Substitutions in a nanobody designed against Peptidase P60

Target, Peptidase P60 from Bacillales: MKKQLMIAFVCLLSMVFFTTKSQAASTYNPYSKKKQVTVIAKKYTGVPYRFGGTSTKGFDCSGYVGYVYNKVGKKLPRTASSMYTVSSIVKKPVPGDLVFFKNTYKKGISHVGIFMGNNSFISATSSKGVALVSLSNSYWKPKFAGSGSVIK

Starting nanobody, numbered sequentially along its chain: QVQLVESGGGLVQPGGSLRLSCAASGFFSGIFMVGWYRQAPGKQRELVARFSAGGSPTYADSVKGRFTISGDNAKNTVYLQMNSLKPEDTAVYYCNAQLPPDGFYPRVRSYWGQGTQVTVSS

Structure prediction before any mutation:
């Protein structure tokens, strides 16, 4: 009488650790705060220049930047020079970073805009209000004083 | 375009006071780029008072201590308070806005009002 004994199994518990590395680590906020800044900044193209202006009735340079950044929940200081002071200075700005200029109305940091890529920035200008301007412009280029990030 | 309108001129006795107003309109709004000038008959136009680039006032020596420049950004208006008026203050008073280059215009742009007469008569 042959009883087939079921063979004692060697269950080698090979734990295959399925490690899914999250591809999302690099990811997937297509609406980064700096990208939102550039979208909002364009909305106010043509708003007139107003010295001391902080609203859609008219902006000065830092009033415009402050207004745009407030829309993404970032409060900035009131002046271009104080925005410069609180910025982390960067060599290569990305769209949404700040660009600073010196010696316009006064000595030292005196104008600020938002870098828009393609060697351009948007700011409140005295003749055209909120307008896109080239960083290669003959008035602005020699006055350029650096770029900074205010989002960390 | 920038438009400047002066008001508040008139006839006053020596020692009297007047307050001039300059209402700015158009694409420009900036009291720190506005100043007061005057021109007496047969003389060259001269600076009376203006804001510096930093916003501090600057005065001609002949009016220092008697005249005060001030502004109201909300009303887009610059004022000249003139006290202790003298016959030699008799002139047409002009308000002037000077806009720096901004990448679209390569030169300083200068805009003048039509002027307001001040007459100090004994």
């Amino acid at each position: 009488m042959k009883k087939q004994l079921m063979i004692a199994f060697v269950c080698l518990l090979s734990m295959v650790f399925f490690t899914t590395k999250s591809q999302a680590a690099s990811t997937y906020n297509p609406y980064s705060k700096k990208k939102q800044v550039t979208v909002i900044a364009k909305k106010y193209t043509g708003v007139p220049y107003r010295f001391g202006g902080t609203s859609t009735k008219g902006f000065d340079c830092s009033g415009y930047v402050g207004y745009v950044y407030n829309k993404v929940g970032k409060k900035l200081p009131r002046t271009a020079s104080s925005m410069y002071t609180v910025s982390s200075i960067v060599k290569k700005p990305v769209p949404g970073d700040l660009v600073f200029f010196k010696n316009t109305y006064k000595k030292g940091i005196s104008h600020v805009g938002i870098f828009m890529g393609n060697n351009s920035f948007i700011s409140a200008t005295s003749s055209k209000g909120v307008a896109l301007v080239s960083l290669s412009n003959s008035y602005w280029k020699p006055k350029f004083a650096g770029s900074g990030s205010v989002i960390k | 375009q920038v438009q400047l309108v002066e008001s508040g001129g008139g006839l006053v006795q020596p020692g009297g006071s007047l307050r001039l107003s300059c209402a700015a309109s158009g694409f420009f709004s900036g009291i720190f780029m506005v100043g007061w000038y005057r021109q007496a008959p047969g003389k060259q136009r001269e600076l009376v008072a203006r804001f510096s680039a930093g916003g501090s006032p600057t005065y001609a020596d002949s009016v220092k201590g008697r005249f005060t420049i001030s502004g109201d950004n909300a009303k887009n208006t610059v004022y000249l308070q003139m006290n202790s008026l003298k016959p030699e203050d008799t002139a047409v008073y002009y308000c002037n806005a000077q806009l720096p280059p901004d990448g679209f215009y390569p030169r300083v742009r200068s805009y003048w009002g039509q002027g307001t007469q001040v007459t100090v008569s004994s």

All structures and binding effects here come from computation, not measurement.

1. Binder Ile31 in CDR1 has no steady contact, while Phe104 in CDR3 rests on target Thr125, Lys128, Ala131 and Val133. What follows from changing isoleucine 31 to lysine and phenylalanine 104 to tyrosine? Prediction: The calculation strongly favors this variant, which becomes the current lead. In a shifted pose, Lys31 meets target Tyr49 and forms a backbone-to-backbone hydrogen bond with target Phe51, while Tyr104 lies against target Thr125, Ser127 and Lys128. The new bond may anchor CDR1, and tyrosine may suit those polar neighbors, but neither substitution can be credited alone.

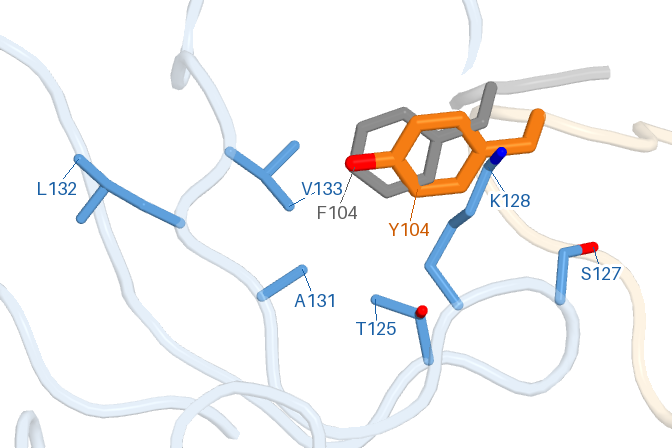
Phenylalanine 104 to tyrosine, old side chain gray and new orange, with target residues including Thr125, Ser127 and Lys128 in blue. Throughout, dashed lines are the polar contacts of just the one model drawn; the discussion ignores those that don't recur across predictions.

2. Binder Lys31 holds target Tyr49 and Phe51, and Gly55 in CDR2 grazes target Phe51 and Gly52. How do lysine 31 to glycine and glycine 55 to lysine fare? Prediction: Computed binding is greatly reduced. Gly31 loses the packing and the backbone bond, and Lys55 finds no steady partner. Flexible glycine probably holds CDR1 in place less well.

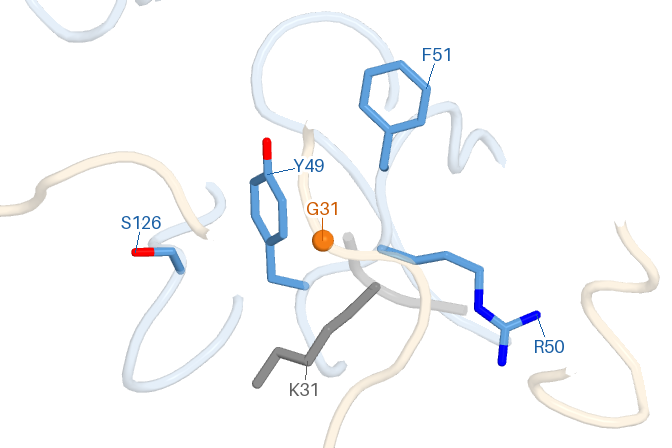
Lysine 31 to glycine, beside target Tyr49, Arg50 and Phe51.

3. In the binder's CDR2, Ser52 skims target Phe51, and Gly54 skims target Asp60, Arg78 and Thr79. What do serine 52 to arginine and glycine 54 to alanine do? Prediction: Modelled binding is improved, and both substitutions join the current lead. Ala54 settles against target Arg78 and binder Ala53 against target Phe51, although two contacts elsewhere disappear. Arg52 remains peripheral, so alanine's added methyl is a plausible contributor, though not an isolated one.

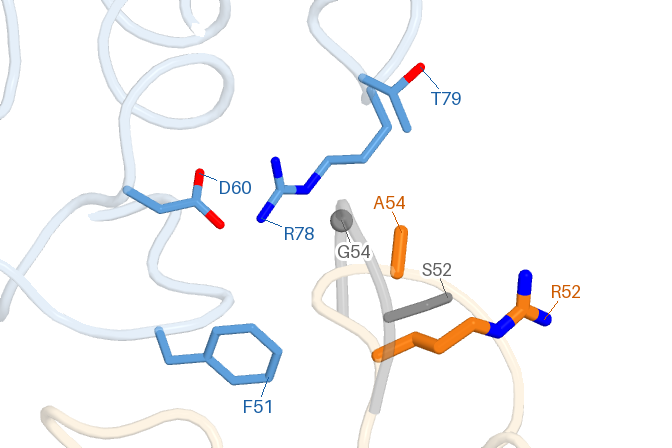
Glycine 54 to alanine and serine 52 to arginine, near target Phe51 and Arg78.

4. Binder Gly103 brushes target Asn137, Tyr139 and Trp140, and Val108, also in CDR3, contacts target Tyr105. What about glycine 103 to aspartate with valine 108 to phenylalanine? Prediction: The pair is strongly disfavored by the calculation. Asp103 meets target Val133 and hydrogen-bonds to Trp140, and Phe108 keeps valine's partner, but binder Tyr104 leaves target Thr125. Crowding the turn or partly burying a charge may outweigh the added contacts.

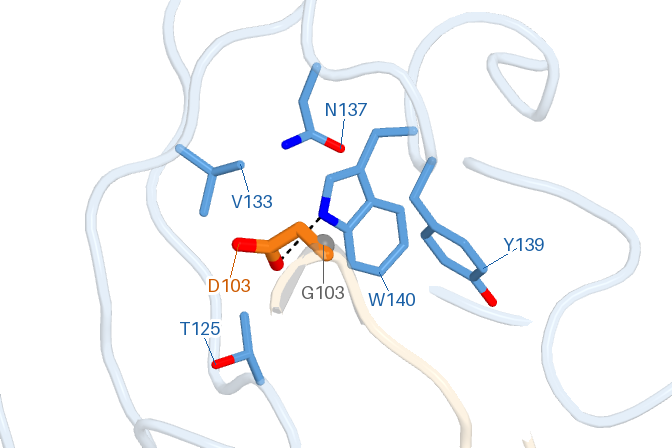
Glycine 103 to aspartate, near target Val133 and Trp140.

5. Binder Phe51 in CDR2 grazes the target's own Phe51. In CDR3, Leu99 contacts target Tyr49 and Ser126, and Asp102 hydrogen-bonds to target Ser126 and Ser127. What results from phenylalanine 51 to leucine, leucine 99 to histidine and aspartate 102 to asparagine? Prediction: Expected binding is sharply reduced, and no reliable pose emerges. Neutral asparagine may replace the carboxylate poorly at the serines, though the other substitutions could matter too.

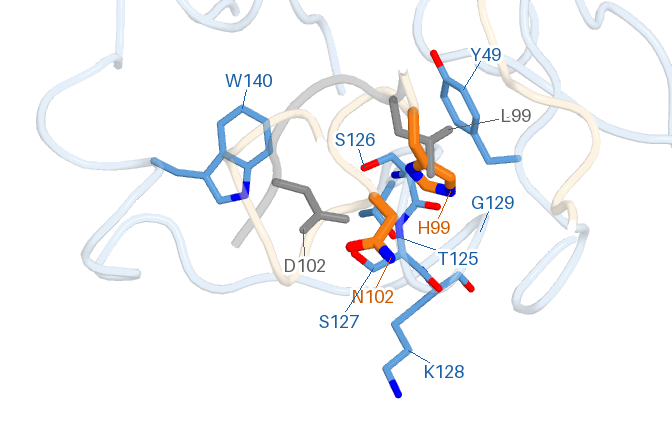
Aspartate 102 to asparagine and leucine 99 to histidine, overlaid on the earlier pose near target Tyr49, Ser126 and Ser127.

6. Binder Lys31 engages target Tyr49 and Phe51, and binder Tyr104 engages target Thr125, Ser127 and Lys128. How do lysine 31 to phenylalanine and tyrosine 104 to phenylalanine compare with the current lead? Prediction: The calculation heavily disfavors them. Phe104 trades target Ser127 for Ala131 and Val133, Phe31 loses the backbone bond, and binder Ala54 leaves target Arg78. The interface seems to slip toward its starting arrangement.

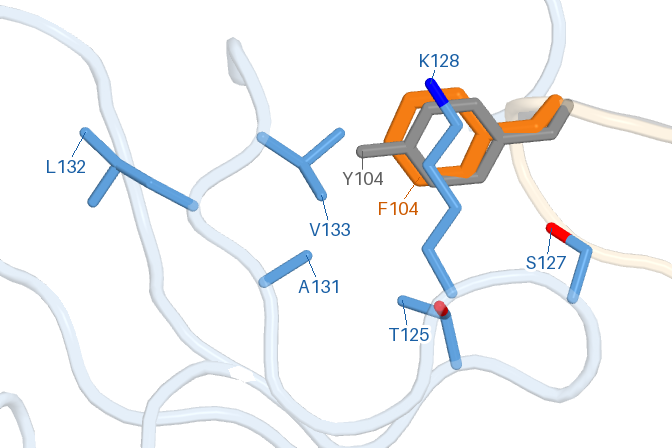
Tyrosine 104 to phenylalanine, beside target Ser127, Ala131 and Val133.

7. Binder Arg52 and Tyr105 only skim target Phe51 and Ser127 respectively, while Pro106 in CDR3 rests on target Tyr139. What comes of arginine 52 to serine, tyrosine 105 to glycine and proline 106 to aspartate? Prediction: Modelled binding is greatly reduced, with no dependable placement. Adding glycine while removing proline may leave CDR3 too mobile.

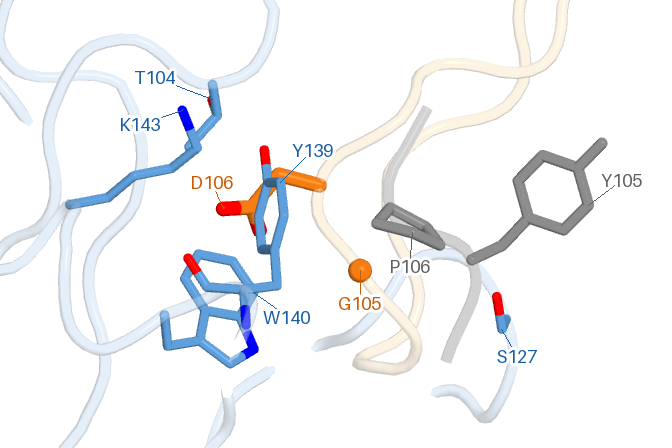
Proline 106 to aspartate and tyrosine 105 to glycine, overlaid on the earlier pose near target Ser127 and Tyr139.

8. Binder Met33 in CDR1 lies against target Phe51, and binder Pro106 against target Tyr139. What happens with methionine 33 to valine and proline 106 to valine? Prediction: This variant is disfavored by the calculation. Val33 keeps its partner, Val106 loses target Tyr139, and the backbone bond to target Phe51 moves from binder Lys31 to Gly30. Losing proline's fit against an aromatic ring may be part of the cost.

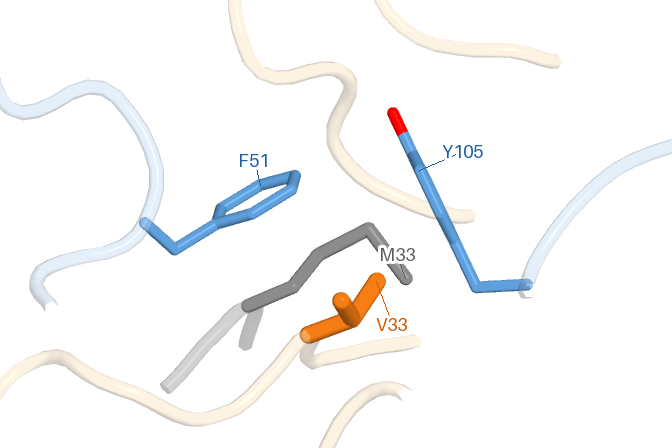
Methionine 33 to valine, with target Phe51 and Tyr105.

9. With binder Met33 on target Phe51 and binder Tyr105 just reaching target Ser127, how do methionine 33 to lysine and tyrosine 105 to leucine fare? Prediction: Computed binding is reduced. Lys33 retains target Phe51, and Leu105 takes over target Ser127 from binder Tyr104. The backbone bond to target Phe51 is now also made by binder Gly30. These small rearrangements do not clearly explain the decline.

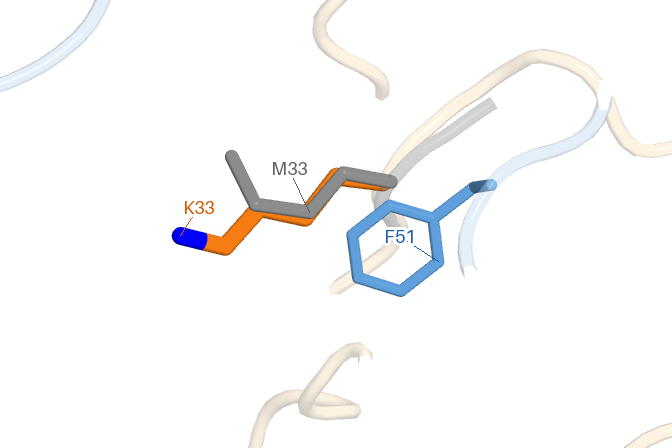
Methionine 33 to lysine, beside target Phe51.

10. In the binder's CDR1, Ser29 brushes target Arg50, Lys31 holds target Tyr49 and Phe51, and Met33 contacts target Phe51. What follows from serine 29 to leucine, lysine 31 to tyrosine and methionine 33 to arginine? Prediction: The calculation favors the trio, which joins the current lead. Tyr31 keeps the backbone bond and lies against target Arg50, while Arg33 spans target Phe51 and Tyr105. Leu29 has no steady contact. Pairing arginines with aromatic rings may supply cation–π attraction, though the separate contributions are unknown.

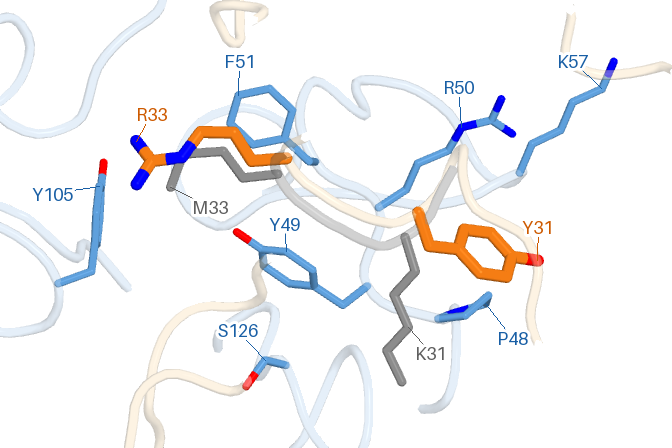
Lysine 31 to tyrosine and methionine 33 to arginine, near target Arg50, Phe51 and Tyr105.

11. Binder Gly30 skims target Arg50 and Phe51, while binder Asp102 bonds to the backbones and side chains of target Ser126 and Ser127. What do glycine 30 to aspartate and aspartate 102 to tyrosine do? Prediction: Expected binding is greatly reduced, and the pose is uncertain. A bulky phenol probably cannot reproduce the compact carboxylate's hydrogen bonds, and Asp30 may also strain CDR1.

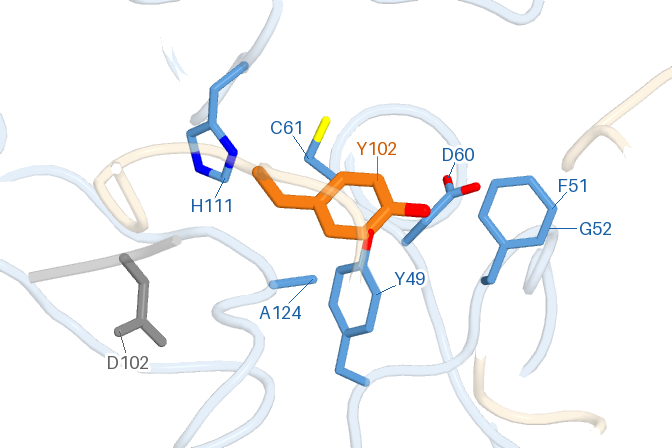
Aspartate 102 to tyrosine, overlaid on the earlier pose with target Tyr49, Cys61 and His111.

12. Binder Pro100 sits among target Tyr49, Tyr105 and Ser126, its backbone bonding to that serine. Binder Phe51 and Tyr105 graze target Phe51 and Ser127 respectively. What about phenylalanine 51 to leucine, proline 100 to valine and tyrosine 105 to tryptophan? Prediction: The combination is strongly disfavored by the calculation, which finds no convincing pose. Proline may preshape CDR3, although Leu51 also appears in variant 5 and could share responsibility.

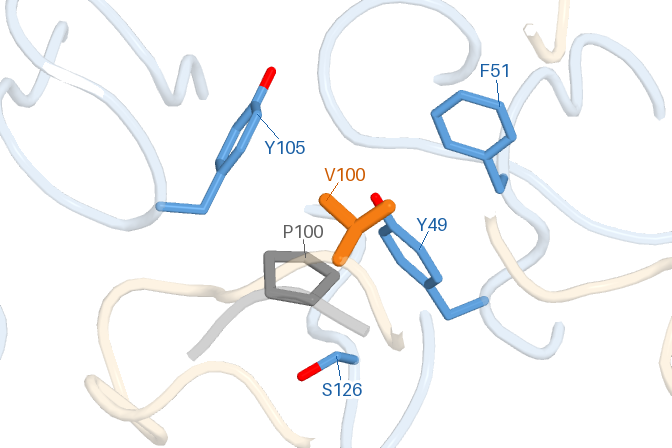
Proline 100 to valine, overlaid on the earlier pose near target Tyr49, Tyr105 and Ser126.

13. Binder Arg33 contacts target Phe51 and Tyr105, and binder Asp102 nestles against target Thr125, Ser126 and Ser127. What results from arginine 33 to tryptophan and aspartate 102 to arginine? Prediction: Modelled binding is sharply reduced, without a trustworthy pose. Arginine donates hydrogen bonds where the serine loop apparently needs an acceptor, and tryptophan may crowd its neighbors.

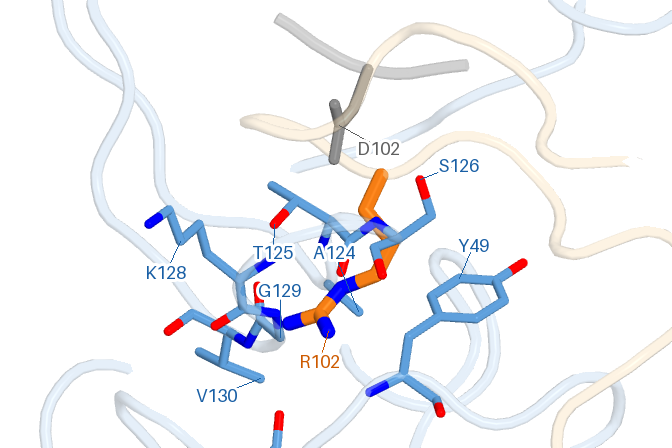
Aspartate 102 to arginine, overlaid on the earlier pose near target Thr125, Ser126 and Lys128.

14. Binder Tyr104 touches target Thr125, Ser127 and Lys128, and binder Pro106 touches target Tyr139. How do tyrosine 104 to phenylalanine and proline 106 to serine fare? Prediction: The calculation disfavors them. Phe104 again exchanges target Ser127 for Ala131 and Val133, Ser106 has no steady partner, and binder Pro101 leaves target Thr104 and Tyr105. Without the tyrosine hydroxyl and proline ring, CDR3 may sit less snugly.

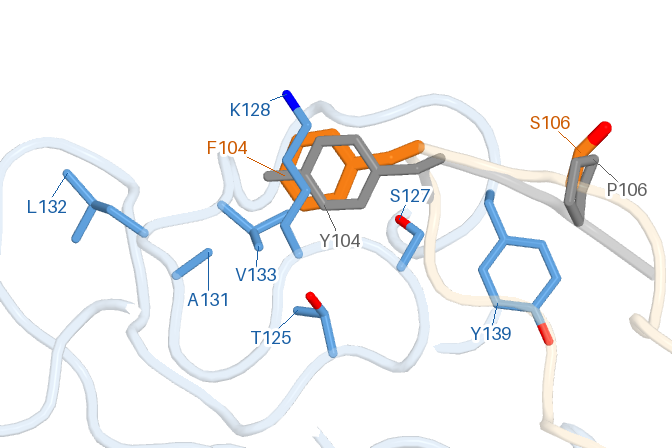
Tyrosine 104 to phenylalanine and proline 106 to serine, near target Ser127, Val133 and Tyr139.

15. Binder Tyr31 engages target Arg50 and Phe51, while binder Tyr104 covers target Thr125, Ser127 and Lys128. What happens with tyrosine 31 to tryptophan and tyrosine 104 to asparagine? Prediction: Computed binding is reduced. Trp31 keeps the old contacts and adds target Pro48. Asn104 hydrogen-bonds to target Ser127 but loses Thr125 and Lys128, suggesting that polarity alone cannot replace the ring.

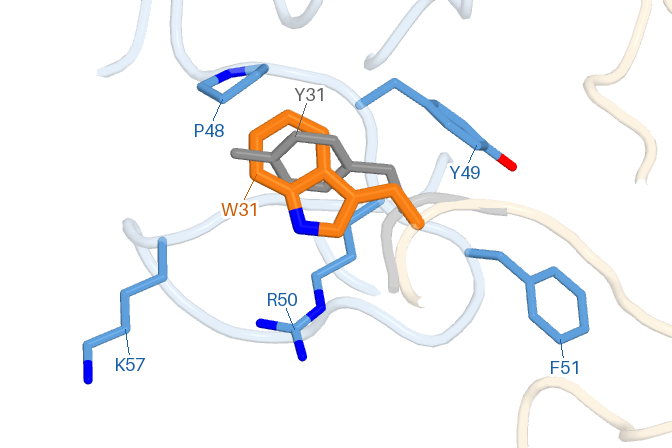
Tyrosine 31 to tryptophan, beside target Pro48, Arg50 and Phe51.

16. Binder Phe28 grazes target Arg50, binder Phe32 target Phe51, and binder Gly103 target Asn137, Tyr139 and Trp140. What comes of phenylalanine 28 to glycine, phenylalanine 32 to tyrosine and glycine 103 to leucine? Prediction: Expected binding is greatly reduced, with no reliable placement. As in variant 4, position 103 may tolerate a side chain poorly, though removing Phe28 could also loosen CDR1.

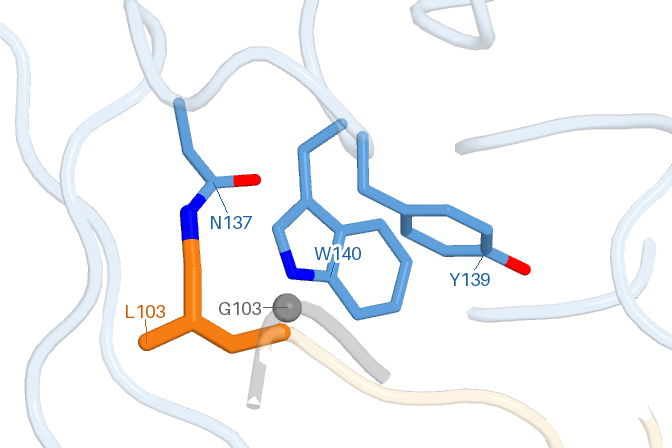
Glycine 103 to leucine, overlaid on the earlier pose near target Asn137, Tyr139 and Trp140.

Variant 10 is the overall best, with predicted binding greatly improved over the start. It carries Leu29, Tyr31, Arg33, Arg52, Ala54 and Tyr104.

Final nanobody: QVQLVESGGGLVQPGGSLRLSCAASGFFLGYFRVGWYRQAPGKQRELVARFRAAGSPTYADSVKGRFTISGDNAKNTVYLQMNSLKPEDTAVYYCNAQLPPDGYYPRVRSYWGQGTQVTVSS

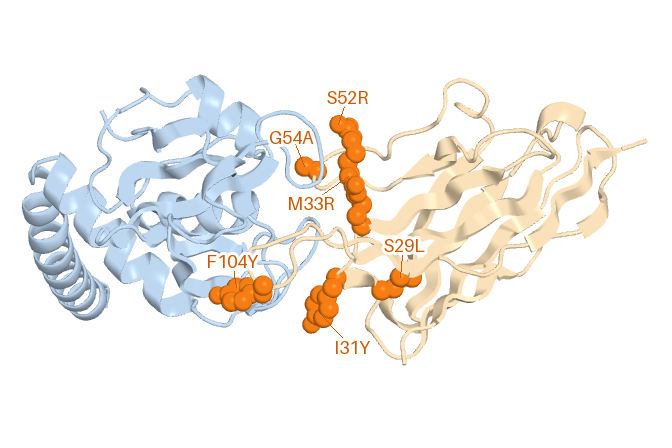
The final complex, target pale blue and binder pale orange, with side chains that differ from the start as orange spheres.

Because substitutions come in groups, preferences at single positions are inferences. In the binder's CDR3, the predictions favor a compact carboxylate at 102 for target Ser126 and Ser127, and tyrosine at 104 across target Thr125, Ser127 and Lys128. Binder Leu99 and prolines 100, 101 and 106 supply nonpolar contact with the target's tyrosines. In CDR1, the predictions favor a backbone bond from position 31 to target Phe51, with tyrosine there facing target Arg50, and arginine at 33 against target Phe51 and Tyr105. In CDR2, a small alanine at 54 suits target Arg78. The calculations argue against replacing binder Asp102, Gly103, Tyr104, Pro100 or Pro106, and against substitutions that cost position 31 its backbone bond.